# Substitutions in a nanobody against 7,8-dihydroneopterin aldolase

The target, 7,8-dihydroneopterin aldolase from Leptonema illini: MADRILIRDLRLRCLIGIHPEERETAQELRIHLTLFTDIRKAAASDFIGDAVDYQKVTEHILDFTETSSRLLLETLIEDMARMILVNFSAVEALQLRVEKPAALPLARFAGIEIERSRADFGI

The starting nanobody: QVQLVESGGGLVQVGGSLRLSCVVSGSIPFKYPVGWYRQAPGKRREMVADIDNPGHTNYAGSVKGRFTISRDNAKKTSYLQMNNVKPEDTGVYYCRLLAKRVYWGQGTQVTVSS

Predicted starting complex, target first:
Amino acid sequence: MADRILIRDLRLRCLIGIHPEERETAQELRIHLTLFTDIRKAAASDFIGDAVDYQKVTEHILDFTETSSRLLLETLIEDMARMILVNFSAVEALQLRVEKPAALPLARFAGIEIERSRADFGI
Amino acid sequence: QVQLVESGGGLVQVGGSLRLSCVVSGSIPFKYPVGWYRQAPGKRREMVADIDNPGHTNYAGSVKGRFTISRDNAKKTSYLQMNNVKPEDTGVYYCRLLAKRVYWGQGTQVTVSS
């Protein structure tokens, strides 16, 4: 049974979508992330180097969204999951949801939620 | 301050080639998506191509296969290679940087002559 590190309702701006106006202006995305890992080494040592640093995870996600011009949310979320697992080796798996609040006029959001392990990316 | 300067525009014959450059200067990291837009007289500005930092590219259908966008992060420069140009490619070409705010260049004129 793996411990969980939670990042909820992370709000970032990202260029996403296929419509002409979407190519010109970044949109708000809402990101919900659960990282599956073992926290016991950090708990015993009280050393940040033994932890999954969730501030660093957030910084990587911000850089990812600020530098992306991907069209599809499917591509964005898959590449974001890969980026997190590649850069944070102590994370065995994650659950990631990306919500696009402006996608549908009659809905609160459209979004994609995935679950990925390191094995899903061959790492 | 952030400044975008386009260059390389001019007169080009139908079927010819032209390469546009956009140099970004100022105290800003060159890691944000870059876009090229164009505006013909009496028409709205339209997207031509964009490119993100990893190099993922998108093109308007009217230029796909003829134009190639690229970036050189070390030089803080984006290029738009225009091949097999057509009369409808005539217009002012603008570089755009989508950072925390949007930055536009002054534009460079491209005129396709028959």

The target site includes P20, R23 and E24 in one helical segment, D63, E66 and T67 in another, and the loop residues L15 and S68 to L71. The nanobody's CDR1 loop lies against the helix carrying target E66, and CDR2 follows the adjoining loop. CDR3 and the framework meet the region around target R23 and E24.

Numbering runs sequentially along each chain, without an antibody scheme, and residues belong to the nanobody unless marked as the target's. All structures and outcomes here come from computational prediction, with no assay behind them.

## K31M

K31 in CDR1 forms salt bridges with target D63 and E66 and rests against target T67. Is the K31M variant an upgrade or a downgrade for binding?

A large predicted downgrade. The nanobody can no longer be placed on the target with confidence. Methionine has much of lysine's length but no charge, which suggests that the charge matters beside this acidic helix.

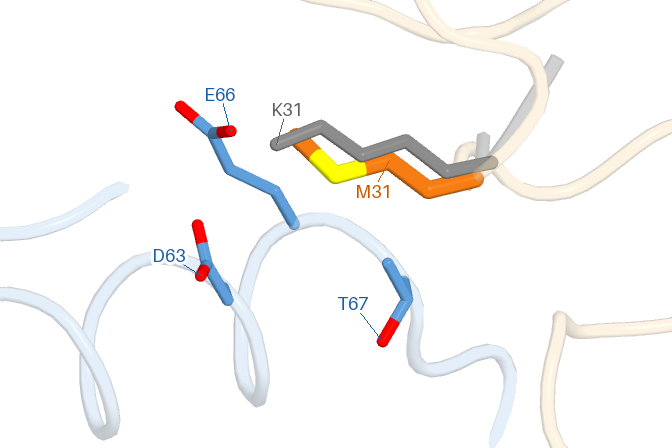
K31M near target D63, E66 and T67, with the old side chain gray, the new one orange and target residues blue. Dashes in these pictures mark polar contacts in a single prediction; the discussion ignores those that don't recur across predictions.

## I51S/D52L

In CDR2, I51 only grazes target S69, while D52 lies against target S68 and S69 and hydrogen bonds to the latter's backbone. Is I51S/D52L bad news for binding?

Yes, the prediction is very bad news, and no reliable complex emerges. Leucine cannot make side-chain hydrogen bonds, and serine may weaken the nanobody's internal packing. Either could be responsible.

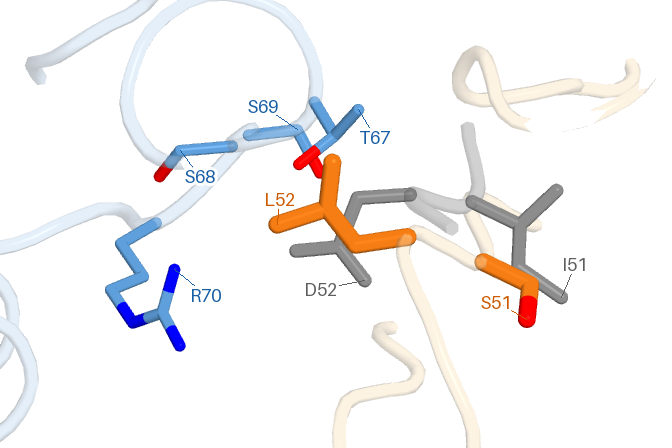
I51S/D52L beside target T67, S68, S69 and R70.

## K31R/Y32D

K31 pairs with target D63 and E66, and its CDR1 neighbor Y32 leans on target E66. Is the K31R/Y32D variant a gain or a loss for binding?

Seemingly a heavy loss, with the predicted placement uncertain. Arginine keeps the positive charge, but aspartate removes an aromatic ring and may repel target E66. Arginine's different shape could also contribute.

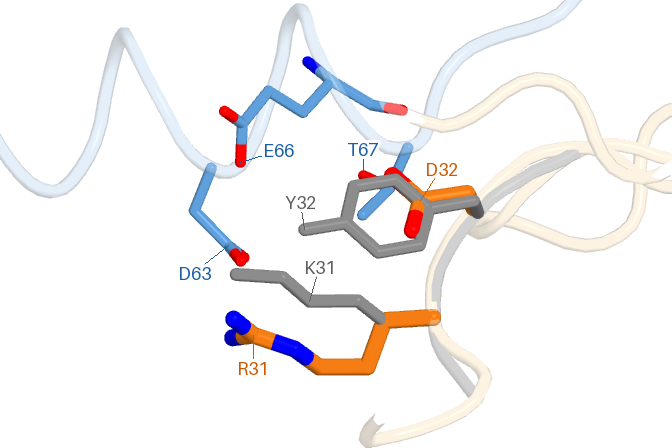
K31R/Y32D laid onto the earlier design's pose, near target D63, E66 and T67.

## K31G/D50E

K31 meets the target's acidic helix, and D50 in CDR2 forms a salt bridge with target R23. How would you characterize binding after K31G/D50E?

Severely impaired, in the prediction, with no dependable binding mode. Losing the lysine could be enough, as K31M suggests, so this says little about the longer acid at position 50.

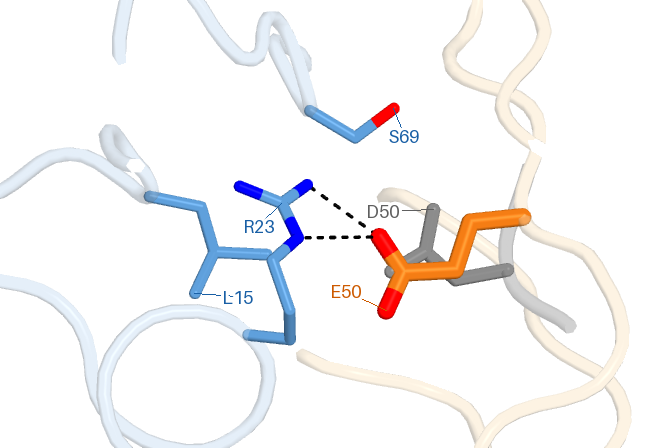
D50E with target L15, R23 and S69.

## P54A

P54 in CDR2 makes only glancing contact with target T67. Is the nanobody a worse binder after P54A than the starting design?

No, it is predicted to bind better, and P54A is carried forward. A54 merely brushes target R70, but contacts shift elsewhere. D52 gains a salt bridge with target R70, and K100 in CDR3 replaces K31 as the partner of target E66. Y37 and N58 lose their hydrogen bonds to the backbone of target R23 and S69, respectively. Removing the rigid proline may let CDR2 settle more favorably.

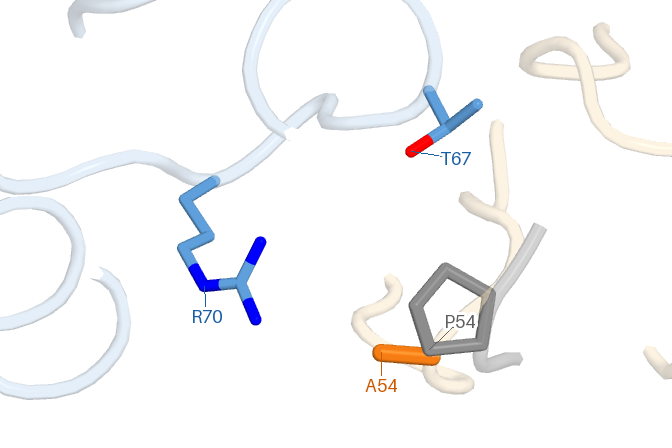
P54A near target T67 and R70.

## N58Y/K100R

N58 in CDR2 sits against target L71, and K100 pairs with target E66. Is N58Y/K100R likely to strengthen binding?

Yes, by a large predicted margin, and both substitutions join P54A in the best design so far. Y58 contacts target R23 as well as L71. R100 keeps the salt bridge to target E66 and also packs against it, while R96 picks up a hydrogen bond to the backbone of target R23. The larger side chains probably fill the interface better, though their contributions cannot be separated.

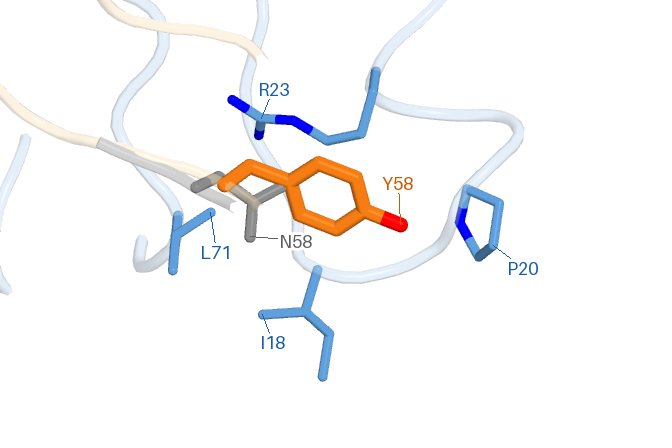
N58Y among target I18, P20, R23 and L71.

## P33I/L98M

P33 in CDR1 nestles against target L15, T67 and S69, and L98 in CDR3 also touches target L15. Is P33I/L98M an upgrade or a downgrade?

A steep computed downgrade, leaving no trustworthy picture of the complex. Both replacements are hydrophobic, so the trouble may lie in their shape or in losing proline's restraint on the loop.

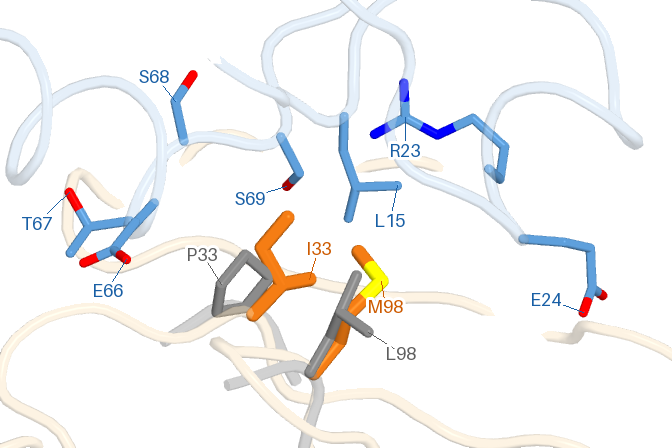
P33I/L98M overlaid on the earlier pose, near target L15, T67 and S69.

## P33H/T57A

P33 fits among target L15, T67 and S69, whereas T57 in CDR2 scarcely reaches target L71. Is P33H/T57A bad news for binding?

Yes, predicted binding is far worse and the docking is unresolved. Histidine may be too bulky for the proline's place, although T57A cannot be ruled out.

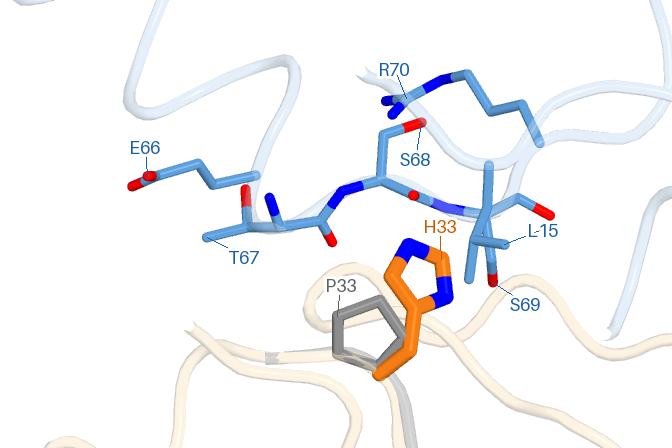
P33H overlaid on the earlier pose, with target L15, T67 and S69.

## D52K/H56Y

D52 bonds to the backbone of target S69 and pairs with target R70, which H56 in CDR2 also touches. Is D52K/H56Y a gain or a loss?

Seemingly a major loss, with no convincing fit predicted. Lysine would put a positive charge beside target R70, plausibly turning attraction into repulsion. The tyrosine's own effect is unknown.

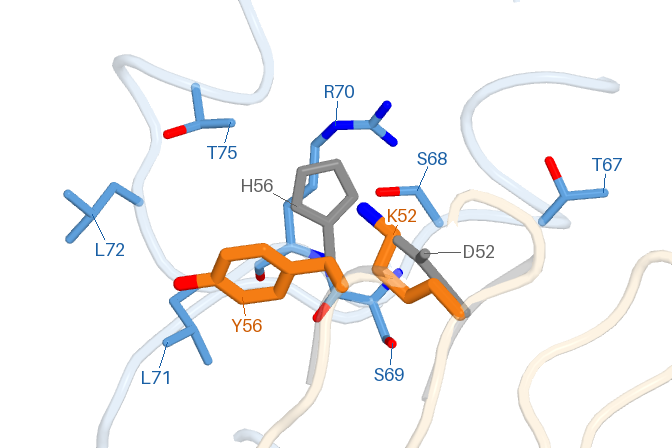
D52K/H56Y superimposed on the earlier pose, along target S68 to L71.

## Y58E/R96Y

Y58 lies against target R23 and L71, and R96 in CDR3 hydrogen bonds to the backbone of target R23 and E24. How would you describe binding after Y58E/R96Y?

Greatly impaired, as modelled, and the nanobody's position is in doubt. Glutamate lacks the ring's packing surface, and tyrosine is unlikely to reproduce arginine's hydrogen bonds, so both may hurt.

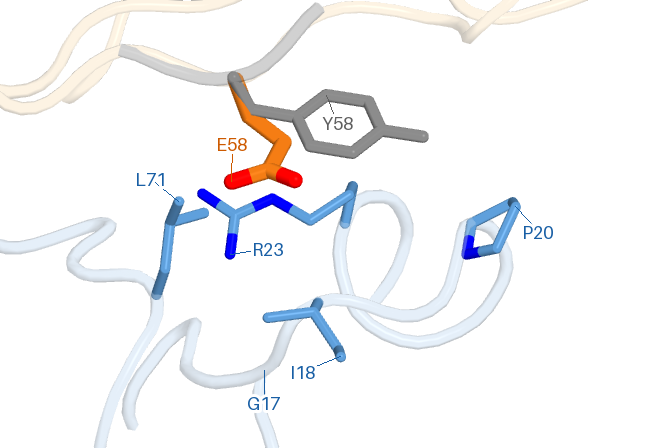
Y58E superimposed on the earlier pose, near target P20, R23 and L71.

## D52E/L98A

D52 engages target S68, S69 and R70, while L98 meets target L15. Is the D52E/L98A variant a worse binder than the best design so far?

Yes, it is expected to bind far worse, and no clear interface is found. Glutamate keeps the charge but may overshoot the target backbone, while alanine may fall short of target L15.

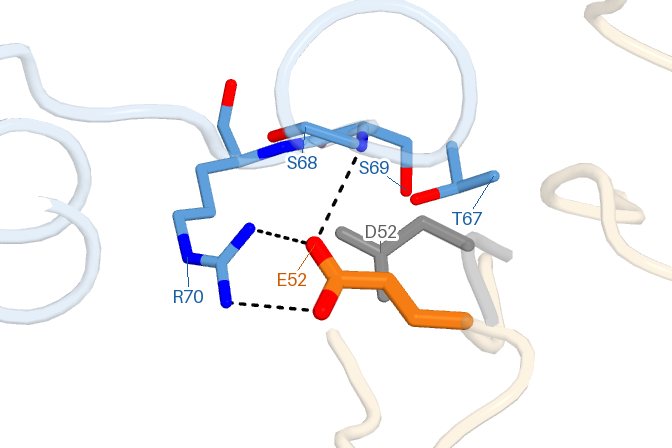
D52E beside target T67 to R70.

## K31L/Y58F

K31 now pairs with target D63 and rests on target T67, while Y58 spans target R23 and L71. Is K31L/Y58F likely to strengthen binding?

No, it is predicted to weaken it. L31 loses the salt bridge and hardly reaches target T67, whereas F58 retains the tyrosine's packing partners. The lost charge is the likelier cause, though a role for the tyrosine hydroxyl remains possible.

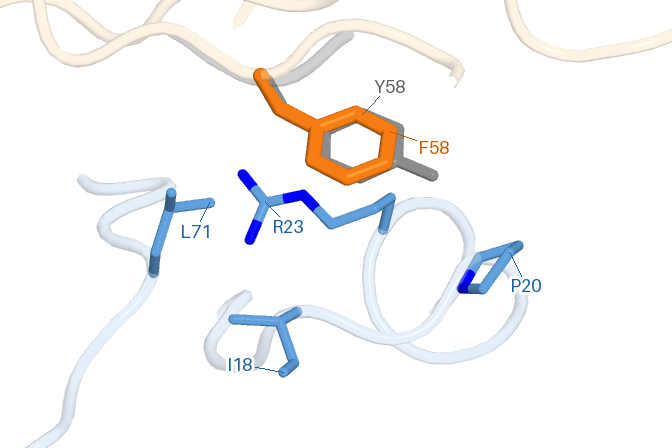
Y58F with target I18, P20, R23 and L71.

## I51Y/D52H

I51 skims target S69, and D52 holds that residue's backbone and pairs with target R70. Is I51Y/D52H an upgrade or a downgrade?

A large predicted downgrade, without a credible bound arrangement. Histidine gives up the negative charge, and tyrosine at position 51 may distort the base of CDR2.

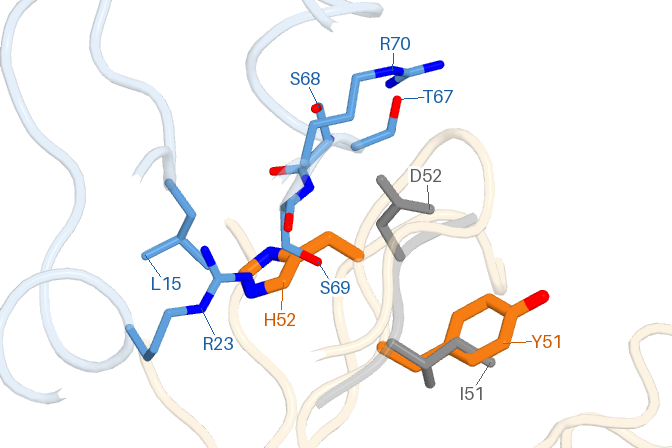
I51Y/D52H laid onto the earlier pose, near target S68, S69 and R70.

## D50T/H56E

D50 makes a salt bridge with target R23, and H56 lies along target R70. Is D50T/H56E bad news for binding?

Yes, very bad news in the prediction, which cannot place the nanobody reliably. Threonine cannot form the salt bridge, a plausible cause. Any attraction between the new glutamate and target R70 appears not to compensate.

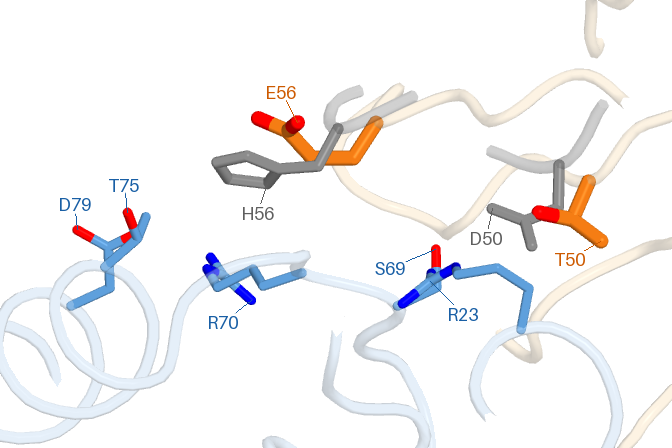
D50T/H56E with target R23, S69 and R70.

## I51P/A54F

I51 and A54 have only faint contacts, with target S69 and R70 respectively. Is I51P/A54F a gain or a loss?

Seemingly a severe loss, and the modelled complex is uncertain. The old contacts do not explain this. Proline may disrupt the strand entering CDR2, or phenylalanine may crowd its turn.

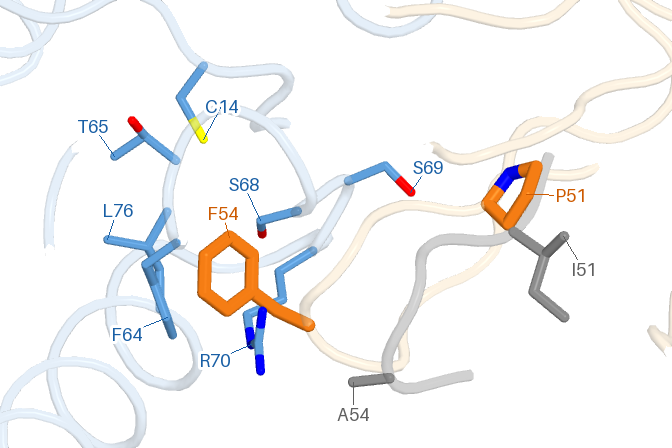
I51P/A54F overlaid on the earlier pose, near target S68, S69 and R70.

## D52Y

D52 combines packing, hydrogen bonding and a salt bridge along target S68 to R70. How would you characterize binding after D52Y?

Sharply impaired, by computation, with no well-defined docking. This variant isolates position 52, and it agrees with the paired substitutions to leucine, lysine, glutamate and histidine. The target loop probably suits a side chain that is both short and acidic.

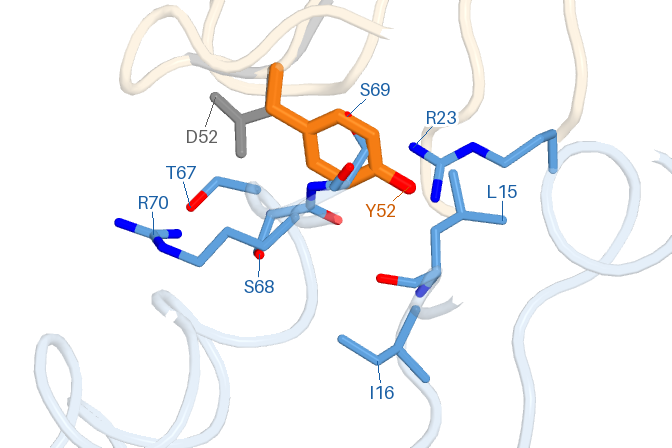
D52Y superimposed on the earlier pose, beside target T67 to R70.

## L98V/V102S

In CDR3, L98 touches target L15, while V102 has no lasting contact with the target. Is the L98V/V102S variant a worse binder than the best design so far?

No, it is predicted to bind better, and both substitutions are kept. V98 still meets target L15, S102 has no consistent target partner, and R96 loses its hydrogen bond to the backbone of target R23. These contacts do not account for the gain, and neither substitution can be credited alone.

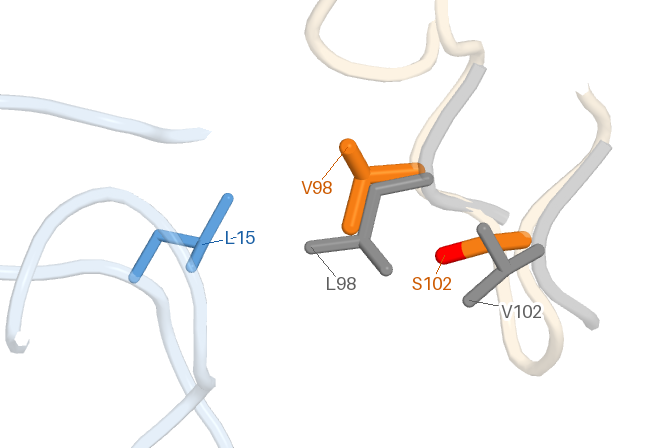
L98V/V102S with target L15.

## P33Y/R100H

P33 sits against target L15, T67 and S69, and R100 both packs and pairs with target E66. Is P33Y/R100H likely to strengthen binding?

No, predicted binding is much weaker, with no secure placement. Tyrosine may crowd the proline's niche, and histidine, mostly uncharged at neutral pH, is probably a poor partner for target E66.

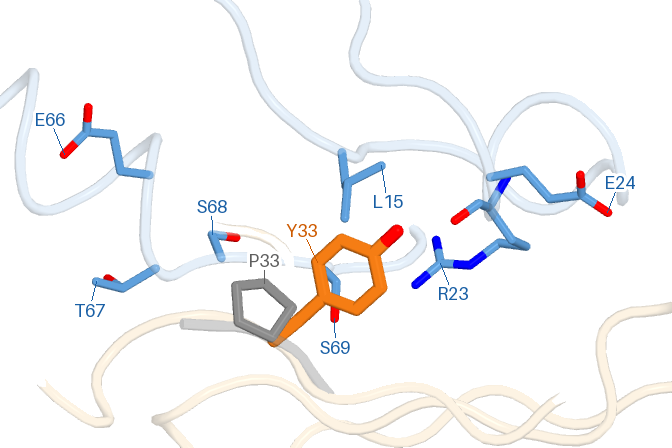
P33Y laid onto the earlier pose, near target L15, T67 and S69.

## K31N

K31 still forms its salt bridge with target D63 and touches target T67. Is K31N an upgrade or a downgrade?

A large predicted downgrade. N31 makes no persistent contact with the target, probably because it is short and neutral. The lysine appears to matter even with R100 serving target E66.

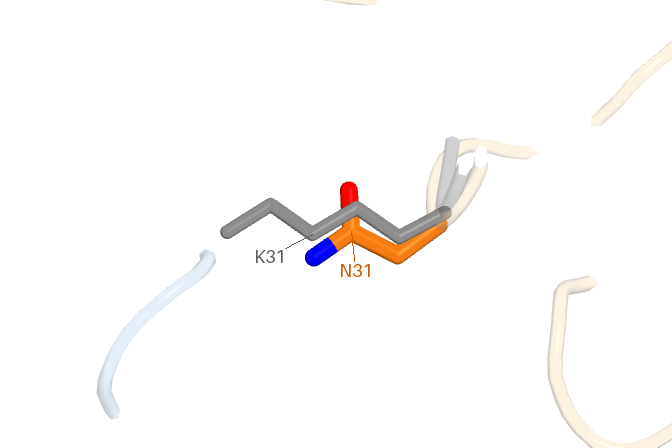
K31N with the old binder laid onto the new pose, and no target residue close enough to draw.

## The resulting design

The best design overall carries P54A/N58Y/L98V/K100R/V102S. Its interface is modelled with confidence, and it is predicted to bind far better than the start.

Its sequence: QVQLVESGGGLVQVGGSLRLSCVVSGSIPFKYPVGWYRQAPGKRREMVADIDNAGHTYYAGSVKGRFTISRDNAKKTSYLQMNNVKPEDTGVYYCRLVARRSYWGQGTQVTVSS

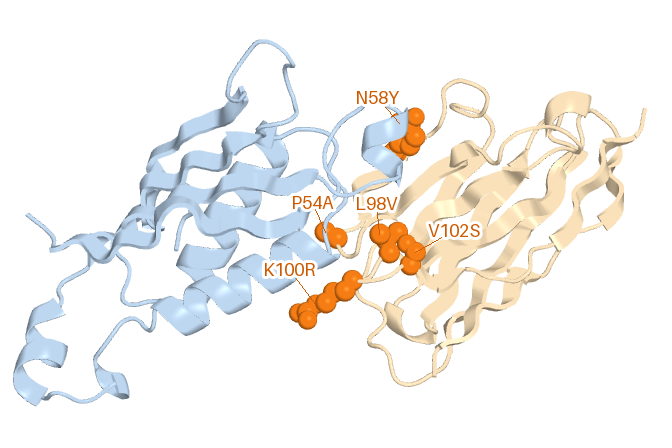
The whole final complex, with the target pale blue, the binder pale orange and side chains that differ from the start as orange spheres.

## What this target wants from a binder

The predictions favor matching charges. Long, positive side chains face the acidic helix, with K31 at target D63 and R100 at target E66. Short acids face the arginines, with D50 at target R23 and D52 at target R70, where it also bonds to the backbone of target S69. Single substitutions support K31 and D52 most directly.

Around these, the favored packing comes from a compact P33, an aromatic ring at position 58 across target R23 and L71, and a branched hydrophobic residue such as V98 at target L15. H56 lies along target R70, and R96 bonds to the backbone of target E24. Alanine is favored over proline at position 54.

The predictions argue against neutralizing K31 or replacing D52. With less certainty, because those substitutions come in pairs, they also discourage enlarging P33, putting an acid at position 32 or 58, and disturbing D50, I51 or R96.